Student: The target is nitrous oxide-stimulated promoter, from Slackia, with this sequence: MVDHEKRSENSVDKTVERTYERLGKRIRDRFSDKAVARDIVTLGGMTEIYCADHHDPSERVPFESEATKAGVYPTRKIPSLCPSCAAHLRYGETRRALCRREPRPSCKTCANHCYEPEEAAWQRMAMAYAGPRALFRGHAIEAVRHLIQTRLR

The starting minibinder is: SKKEYLQKHYYGNYPEMKKLIEKALNEIEDTLSKDEVVEFVLEAFKENFEEAYDKYYGPDSDDN

A model of the two together, with the target as the first chain:
């Protein structure tokens, strides 16, 4: 039986490859921005929560991307992900790095979506699942800070 | 149902959630009253669990 998620990962990774070919210097320059790096690590943790609950542990391996090579993730925070979730995280990393809105609105409330429709749908689903669970899954500080940041303001 | 989902994930975990939120707030530099912030964050988690139910389990799409 063909796995539609695996076919989707190939398309997502090809989009990421093209994005780096076109905008790689701009993306990599953003990795040193503390807010960008923090948000990328948070996205990685949330993606890991989703992946661990939905995908086979035997397919989950330490994540690799341009951001991991650049040292954006502390070693202990590098997620273990299946290939499909890894592709989605690589995509999200590029979009966060390229986003220059300041102050940055919550993606939930942002009218200017830089994600392709299928990726936006996946991100909304995965983040809605992972967000409330992050408190219990070793990401309590990130989860509380995020809620204060997005709900109090 | 959404009510059963909240009972399982939110109300059933409320004391633990409160403790974890209080611990996390001690690590965050915030000038707001901790008691008021704790209650605010707990309510926001309830809203997030409701959203997760609607988005992920498709209760509206499954007509549950």
């Amino acid at each position: 039986m063909v796995d539609h998620e695996k076919r989707s990962e190939n398309s997502v990774d090809k989009t990421v490859e093209r994005t780096y070919e076109r905008l790689g210097k701009r993306i990599r320059d953003r990795f040193s921005d503390k807010a960008v790096a923090r948000d990328i690590v948070t996205l990685g943790g949330m993606t890991e929560i989703y992946c661990a609950d939905h995908h086979d542990p035997s397919e989950r391996v330490p994540f690799e991307s341009e951001a991991t090579k650049a040292g954006v993730y502390p070693t202990r925070k590098i997620p273990s992900l299946c290939p499909s979730c890894a592709a989605h995280l690589r995509y999200g990393e590029t979009r966060r790095a390229l986003c220059r809105r300041e102050p940055r609105p919550s993606c939930k409330t942002c009218a200017n979506h830089c994600y392709e429709p299928e990726e936006a749908a996946w991100q909304r689903m995965a983040m809605a699942y992972a967000g409330p669970r992050a408190l219990f899954r070793g990401h309590a500080i990130e989860a509380v800070r995020h809620l204060i940041q997005t709900r109090l303001r | 149902s959404k009510k059963e989902y909240l009972q399982k994930h939110y109300y059933g975990n409320y004391p633990e959630m409160k403790k974890l939120i209080e611990k996390a707030l001690n690590e965050i530099e915030d000038t707001l009253s901790k008691d008021e912030v704790v209650e605010f964050v707990l309510e926001a988690f309830k809203e997030n669990f409701e959203e997760a139910y609607d988005k992920y389990y498709g209760p509206d799409s499954d007509d549950n």

Tutor: All the structures and binding effects we discuss are computed predictions, not laboratory measurements.

Student: Is predicted binding to the target worse or better with N13E?

Tutor: Worse. N13, in the binder's first helix, rests against target F136, and with glutamate there the binder has no reliable placement. A charge may be unwelcome at this spot beside the ring.

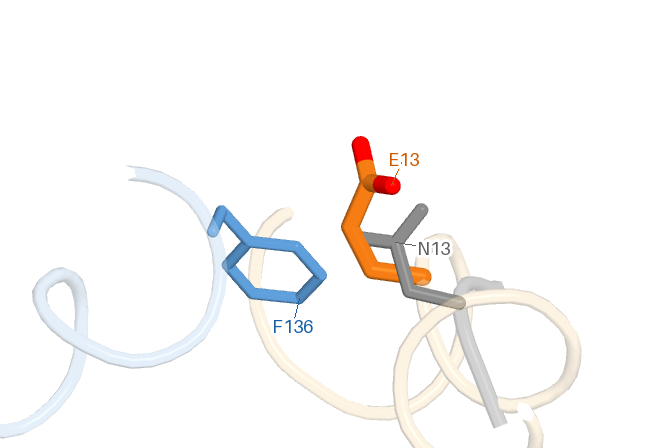
N13E is shown near target F136, with the old side chain gray, the new one orange and target residues blue. These views use one predicted model apiece and draw its polar contacts as dashes; the description keeps to bonds found in a majority of the models.

Student: Is modelled binding gained or reduced with A52I?

Tutor: Reduced. A52, in the binder's second helix, sits against target A128, and the variant yields no trustworthy complex. Isoleucine may be too large for the space.

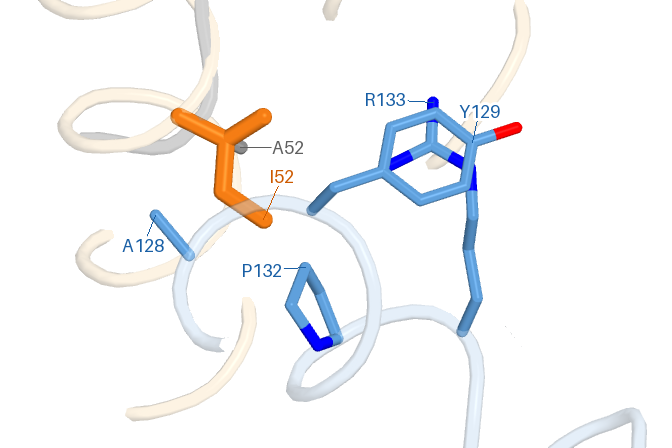
A52I is overlaid on the parent's pose beside target A128, Y129, P132 and R133.

Student: What is the expected affinity change for the Y56E variant?

Tutor: An increase, so this becomes the parent. On the second helix, glutamate keeps tyrosine's hydrogen bond and packing with target H54 but gives up M125 and Y129. Binder F49 now meets target R133 and binder K55 meets target M125, while binder I21 leaves target V144. The ring seems dispensable when a polar partner for the histidine remains.

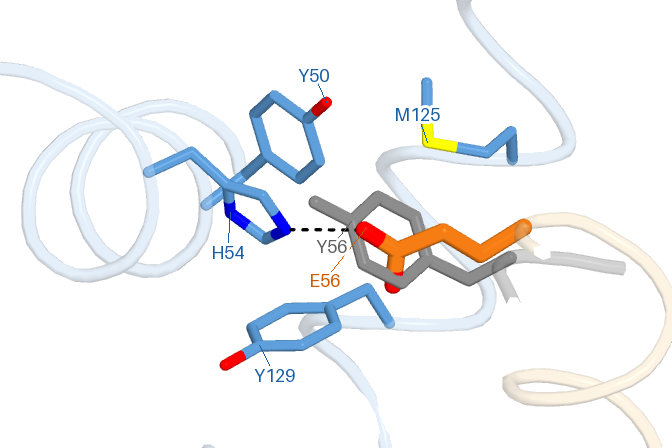
Y56E is shown with target Y50, H54, M125 and Y129.

Student: Do the predictions favour or disfavour binding with I28V?

Tutor: They disfavour it. From the binder's loop, I28 lies against target I141, V144 and R145. Valine, one carbon shorter, only grazes I141 and R145, so reach probably matters here.

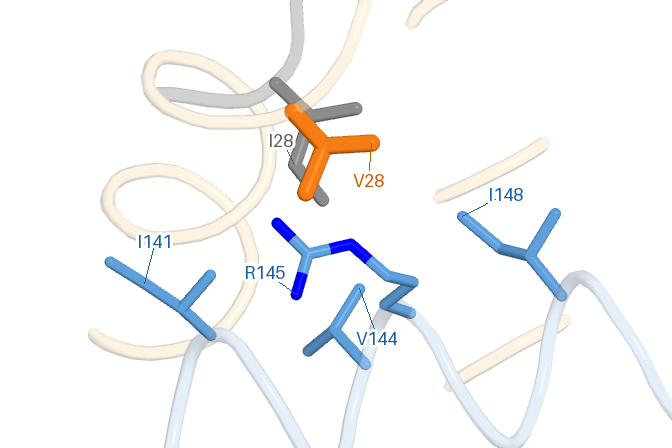
I28V is shown with target I141, V144, R145 and I148.

Student: What is the expected binding outcome of I21M?

Tutor: Probably greatly diminished binding. I21, on the first helix, contacts target L135, whereas the methionine variant finds no convincing bound position. A compact, branched side chain may fit better than a long, flexible one.

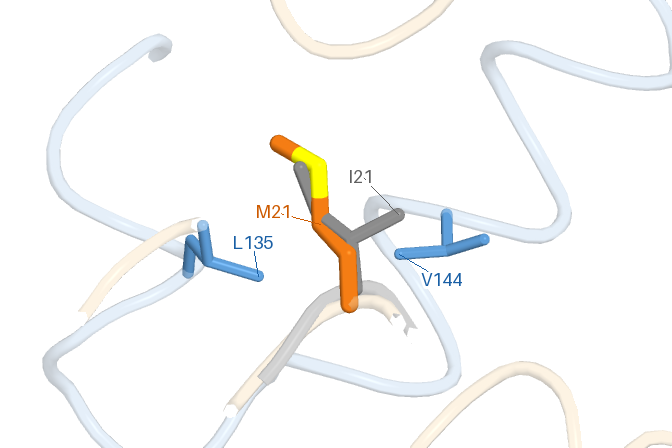
I21M is shown with target L135 and V144.

Student: Is binding predicted to be worse or better with A52V?

Tutor: Better, and it joins Y56E in the parent. Alanine touches only target A128, while valine also reaches M125 and Y129. Binder I21, V41 and F45 gain contacts with target V144, L147 and G131, respectively. Against that, binder N48 loses its hydrogen bond to target R151, and binder E51 and K55 leave target A128. Valine apparently fills a space that isoleucine overfills.

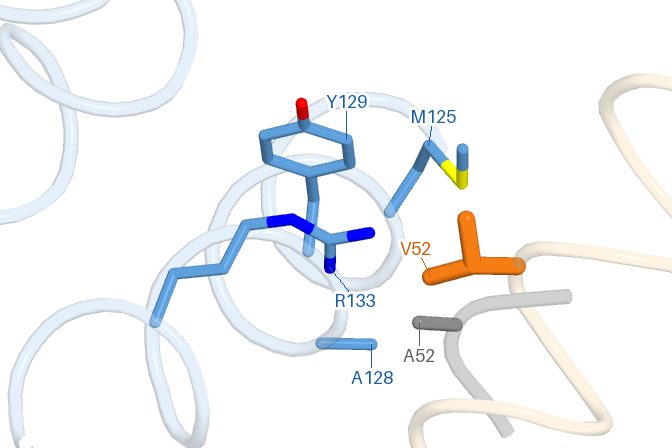
A52V is shown with target M125, A128, Y129 and R133.

Student: Is computed binding gained or reduced with F45M?

Tutor: Sharply reduced. F45, on the second helix, nestles among target G131, P132, L135 and L147. With methionine, no dependable arrangement emerges, suggesting that a hydrophobic chain cannot stand in for the broad, rigid ring.

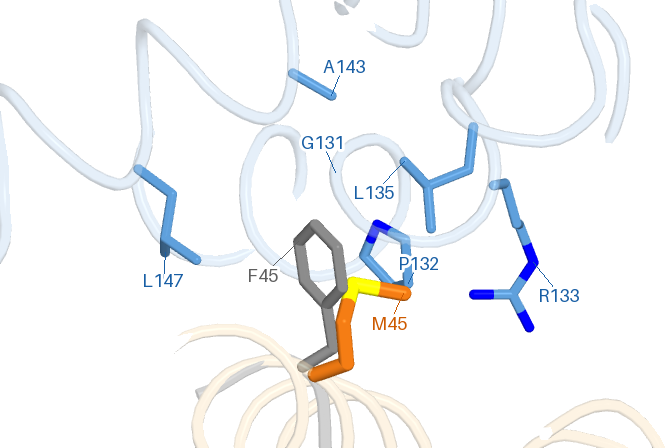
F45M is overlaid on the parent's pose among target G131, P132, R133, L135, A143 and L147.

Student: What affinity change is expected for F40D?

Tutor: None to speak of, so the parent stays. F40, on the second helix, leans on target R151 and L152, and aspartate keeps only L152. Binder N48 regains its hydrogen bond to target R151, while binder F49 leaves target R133. This ring appears to contribute little overall.

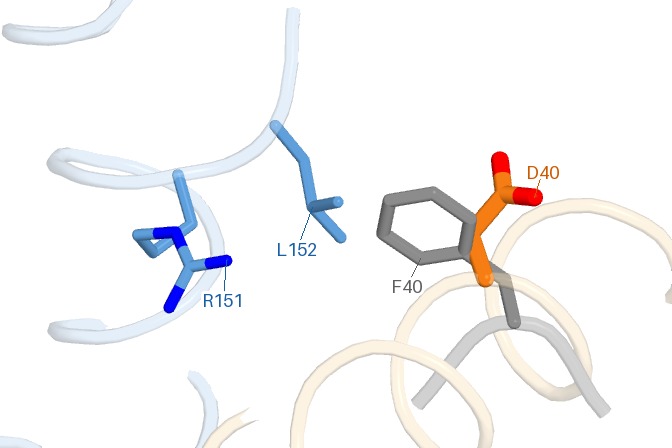
F40D is shown with target R151 and L152.

Student: Does N48M favour predicted binding or disfavour it?

Tutor: Strongly disfavours it. N48, on the second helix, touches target A128 and P132, and methionine shifts to G131 and P132. Binder E51 gains a salt bridge to target R151, and binder V52 reaches target P132. However, binder Y5 loses its hydrogen bond to target R133, and binder V41 and F45 lose target L147 and G131, respectively. The longer side chain may nudge the binder out of register.

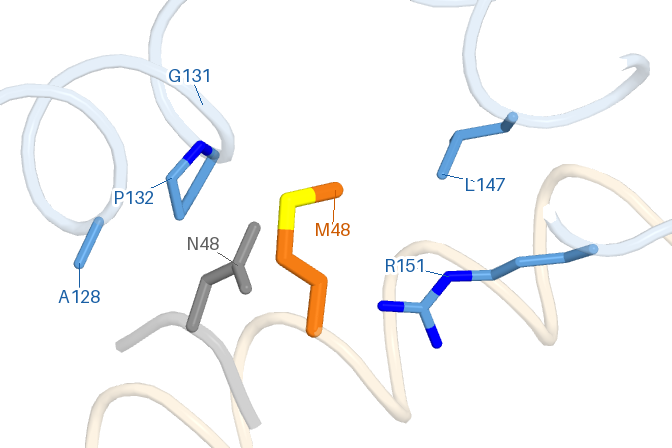
N48M is shown with target A128, G131, P132, L147 and R151.

Student: What binding outcome should we expect from M17V?

Tutor: Probably much weaker binding. M17, on the first helix, lies across target L135 and F136, and the valine variant cannot be placed with confidence. Valine may be too short, or branch too near the backbone.

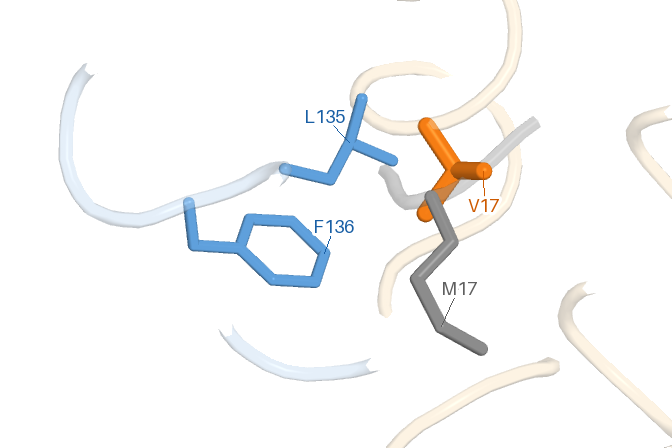
M17V is shown with target L135 and F136.

Student: Is modelled binding worse or better with M17Y?

Tutor: Far worse. Tyrosine keeps target L135 and F136 and adds P132, but target R133 loses both its hydrogen bond to binder Y5 and its contact with binder F49. Accommodating the ring may disturb its neighbours.

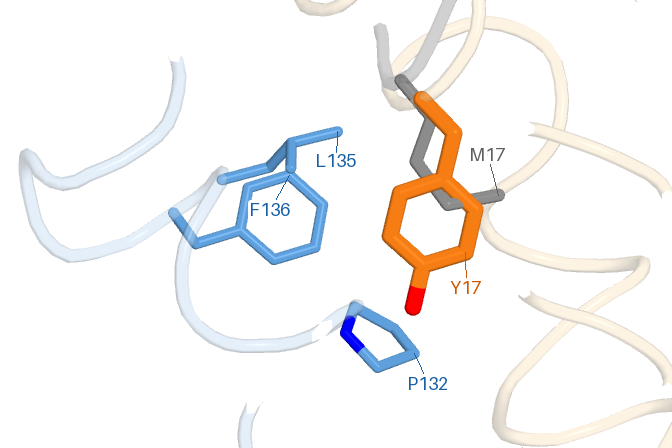
M17Y is shown with target P132, L135 and F136.

Student: Is predicted binding gained or reduced with F45L?

Tutor: Greatly reduced. Leucine holds target P132 and L147 but misses G131 and L135. Binder V41 and A44 also leave target L147, and binder F49 leaves target R133. Target R151 gains packing from binder A44 and a hydrogen bond from binder N48, which seemingly cannot make up for the missing ring.

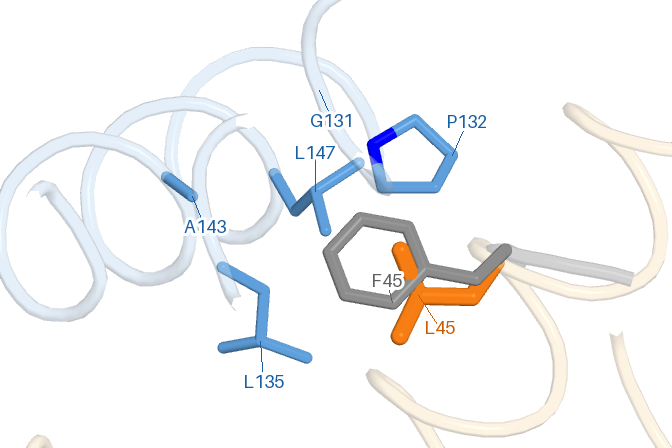
F45L is shown with target G131, P132, L135, A143 and L147.

Student: What is the expected affinity change for the Y5E variant?

Tutor: A large decrease. Y5, on the first helix, hydrogen-bonds to target R133, and with glutamate the binder's position becomes uncertain. Glutamate can pair with arginine in principle, but it may lack the reach here.

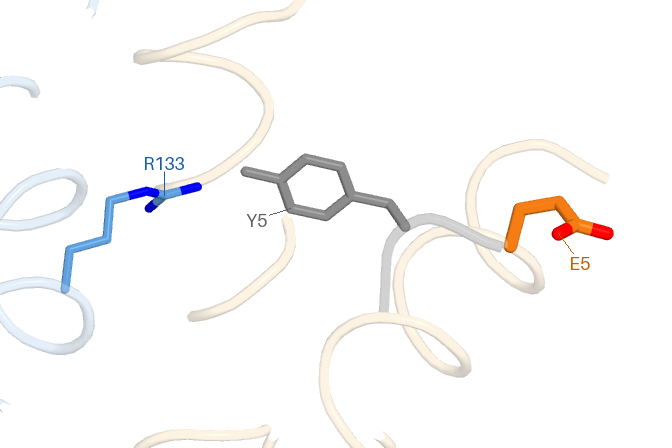
Y5E is overlaid on the parent's pose near target R133.

Student: Does D30T favour or disfavour binding in the predictions?

Tutor: Favours it, so the parent now carries Y56E+A52V+D30T. Neither residue at this loop position touches the target consistently. Binder L32 gains contact with target L152 and binder F49 loses target R133, but the contacts do not clearly explain the improvement.

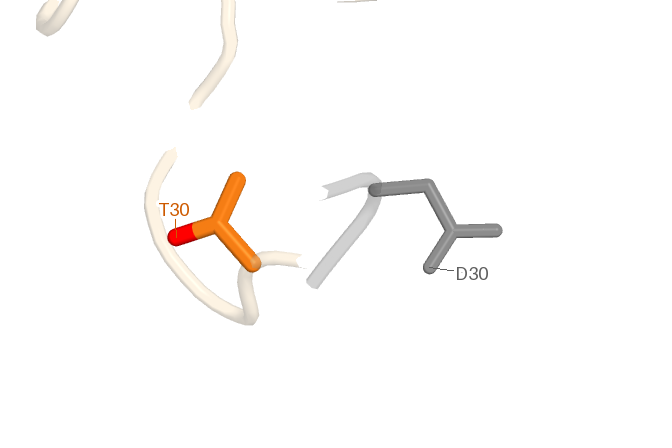
D30T is shown with the old binder overlaid on the new pose and no target residue close enough to draw.

Student: What is the expected binding outcome of F45Y?

Tutor: Probably much diminished binding. Tyrosine hydrogen-bonds to the backbone of target P132 and still contacts P132, L135 and L147, but loses G131. Binder Y5 loses its bond to target R133, while binder E16 and N48 leave target F136 and A128, respectively. Making room for the hydroxyl seems to cost more than its bond returns.

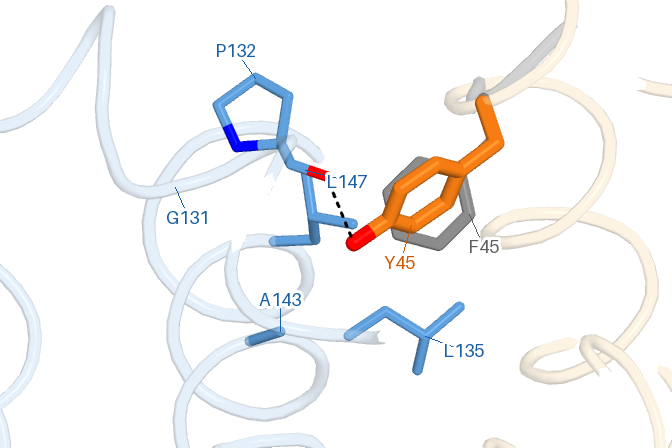
F45Y is shown with target G131, P132, L135, A143 and L147, the old binder overlaid on the new pose.

Student: Is computed binding worse or better with E16I?

Tutor: Neither; it is about the same, and the parent is kept. Both side chains touch target F136 from the first helix, so extra hydrophobicity seems to offer nothing here.

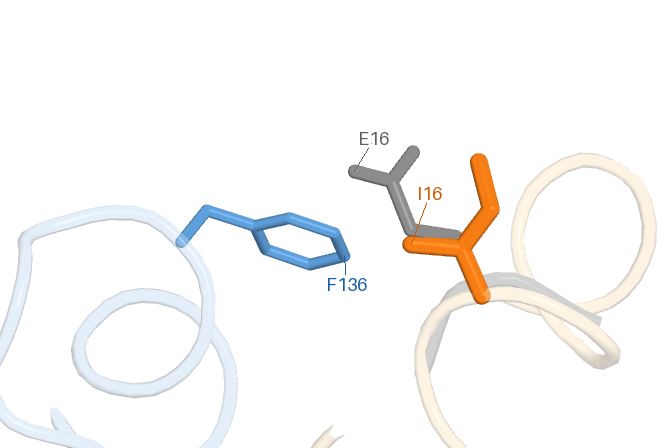
E16I is shown with target F136.

Student: Is binding expected to be gained or reduced with L20G?

Tutor: Reduced. L20, on the first helix, covers target L135 and F136, whereas glycine merely brushes L135 and A140. Binder M17 and E56 pick up target P132 and M125, respectively, and binder N48 hydrogen-bonds to the backbone of target A128, but binder Y5 loses its bond to target R133. Glycine probably leaves a gap and may loosen the helix.

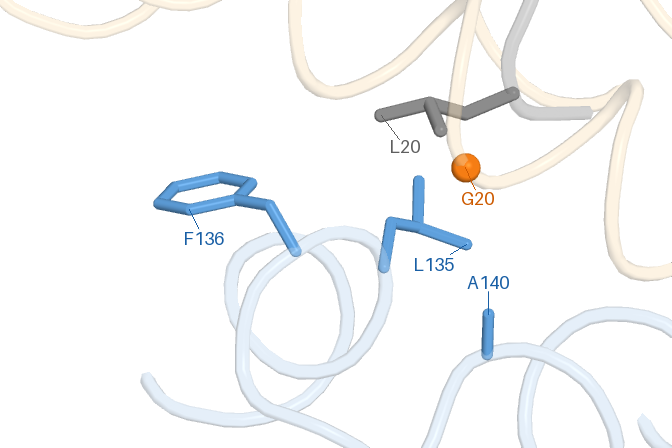
L20G is shown with target L135, F136 and A140.

Student: What affinity change is predicted for M17I?

Tutor: A decrease. Isoleucine retains target L135 and F136, and binder V41 gains target V144, so the contacts do not account for it. Taken with valine and tyrosine, it suggests that this site prefers methionine's flexible, unbranched shape.

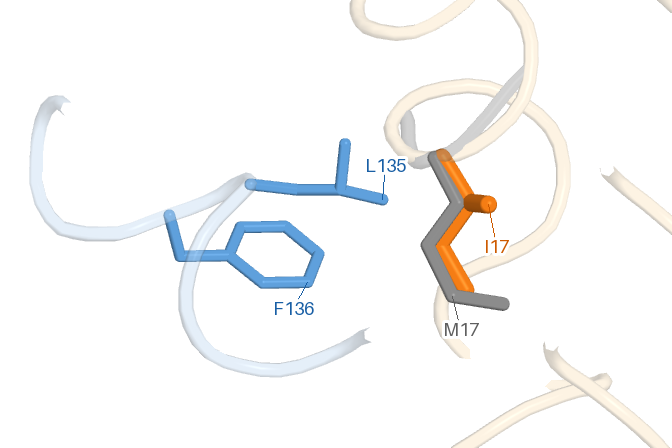
M17I is shown with target L135 and F136.

Student: Does V41A favour modelled binding or disfavour it?

Tutor: Neither, it seems, and the parent stands. V41, on the second helix, contacts target L147, which alanine hardly reaches. Binder F45 also loses that leucine, but binder F40 picks it up, perhaps compensating.

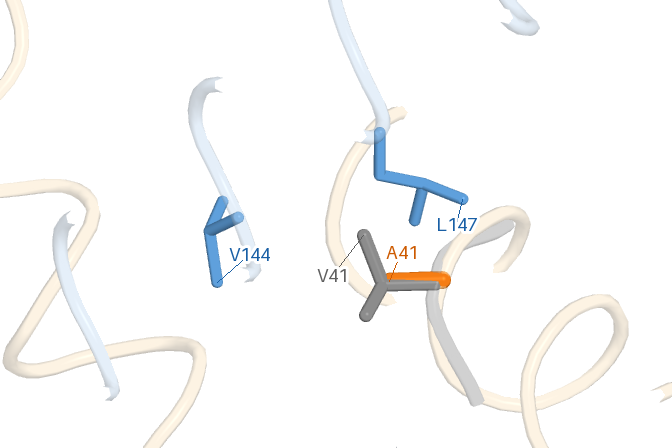
V41A is shown with target V144 and L147.

Student: Which variant ranks best overall?

Tutor: Y56E+A52V+D30T, which is predicted to bind far better than the start and has a confidently modelled interface. Its sequence is: SKKEYLQKHYYGNYPEMKKLIEKALNEIETTLSKDEVVEFVLEAFKENFEEVYDKEYGPDSDDN

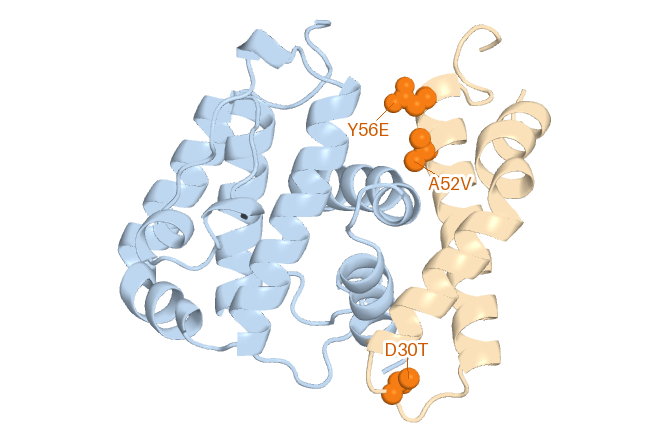
The whole final complex shows the target in pale blue and the binder in pale orange, with the side chains changed by Y56E+A52V+D30T as orange spheres.

Student: What does this target want from a binder?

Tutor: The predictions favour closely fitted hydrophobic side chains along the target's helical surface from P132 to L147. On the binder, that means phenylalanine at 45, methionine at 17, leucine at 20 and isoleucine at 21 and 28. Valine suits binder position 52, facing target A128 and Y129, better than alanine or isoleucine.

Among the binder's polar residues, they favour Y5 for its hydrogen bond to target R133, and asparagine at 13 and 48. They also prefer E56 and T30, though neither holds a steady target contact in the final complex. Binder positions 16, 40 and 41 tolerate the substitutions tried.

They argue against glutamate at binder positions 5 and 13, shorter side chains at 20 and 28, and methionine at 21 and 48. At 17 and 45, even chemically similar replacements are best avoided, since shape appears to matter as much as hydrophobicity.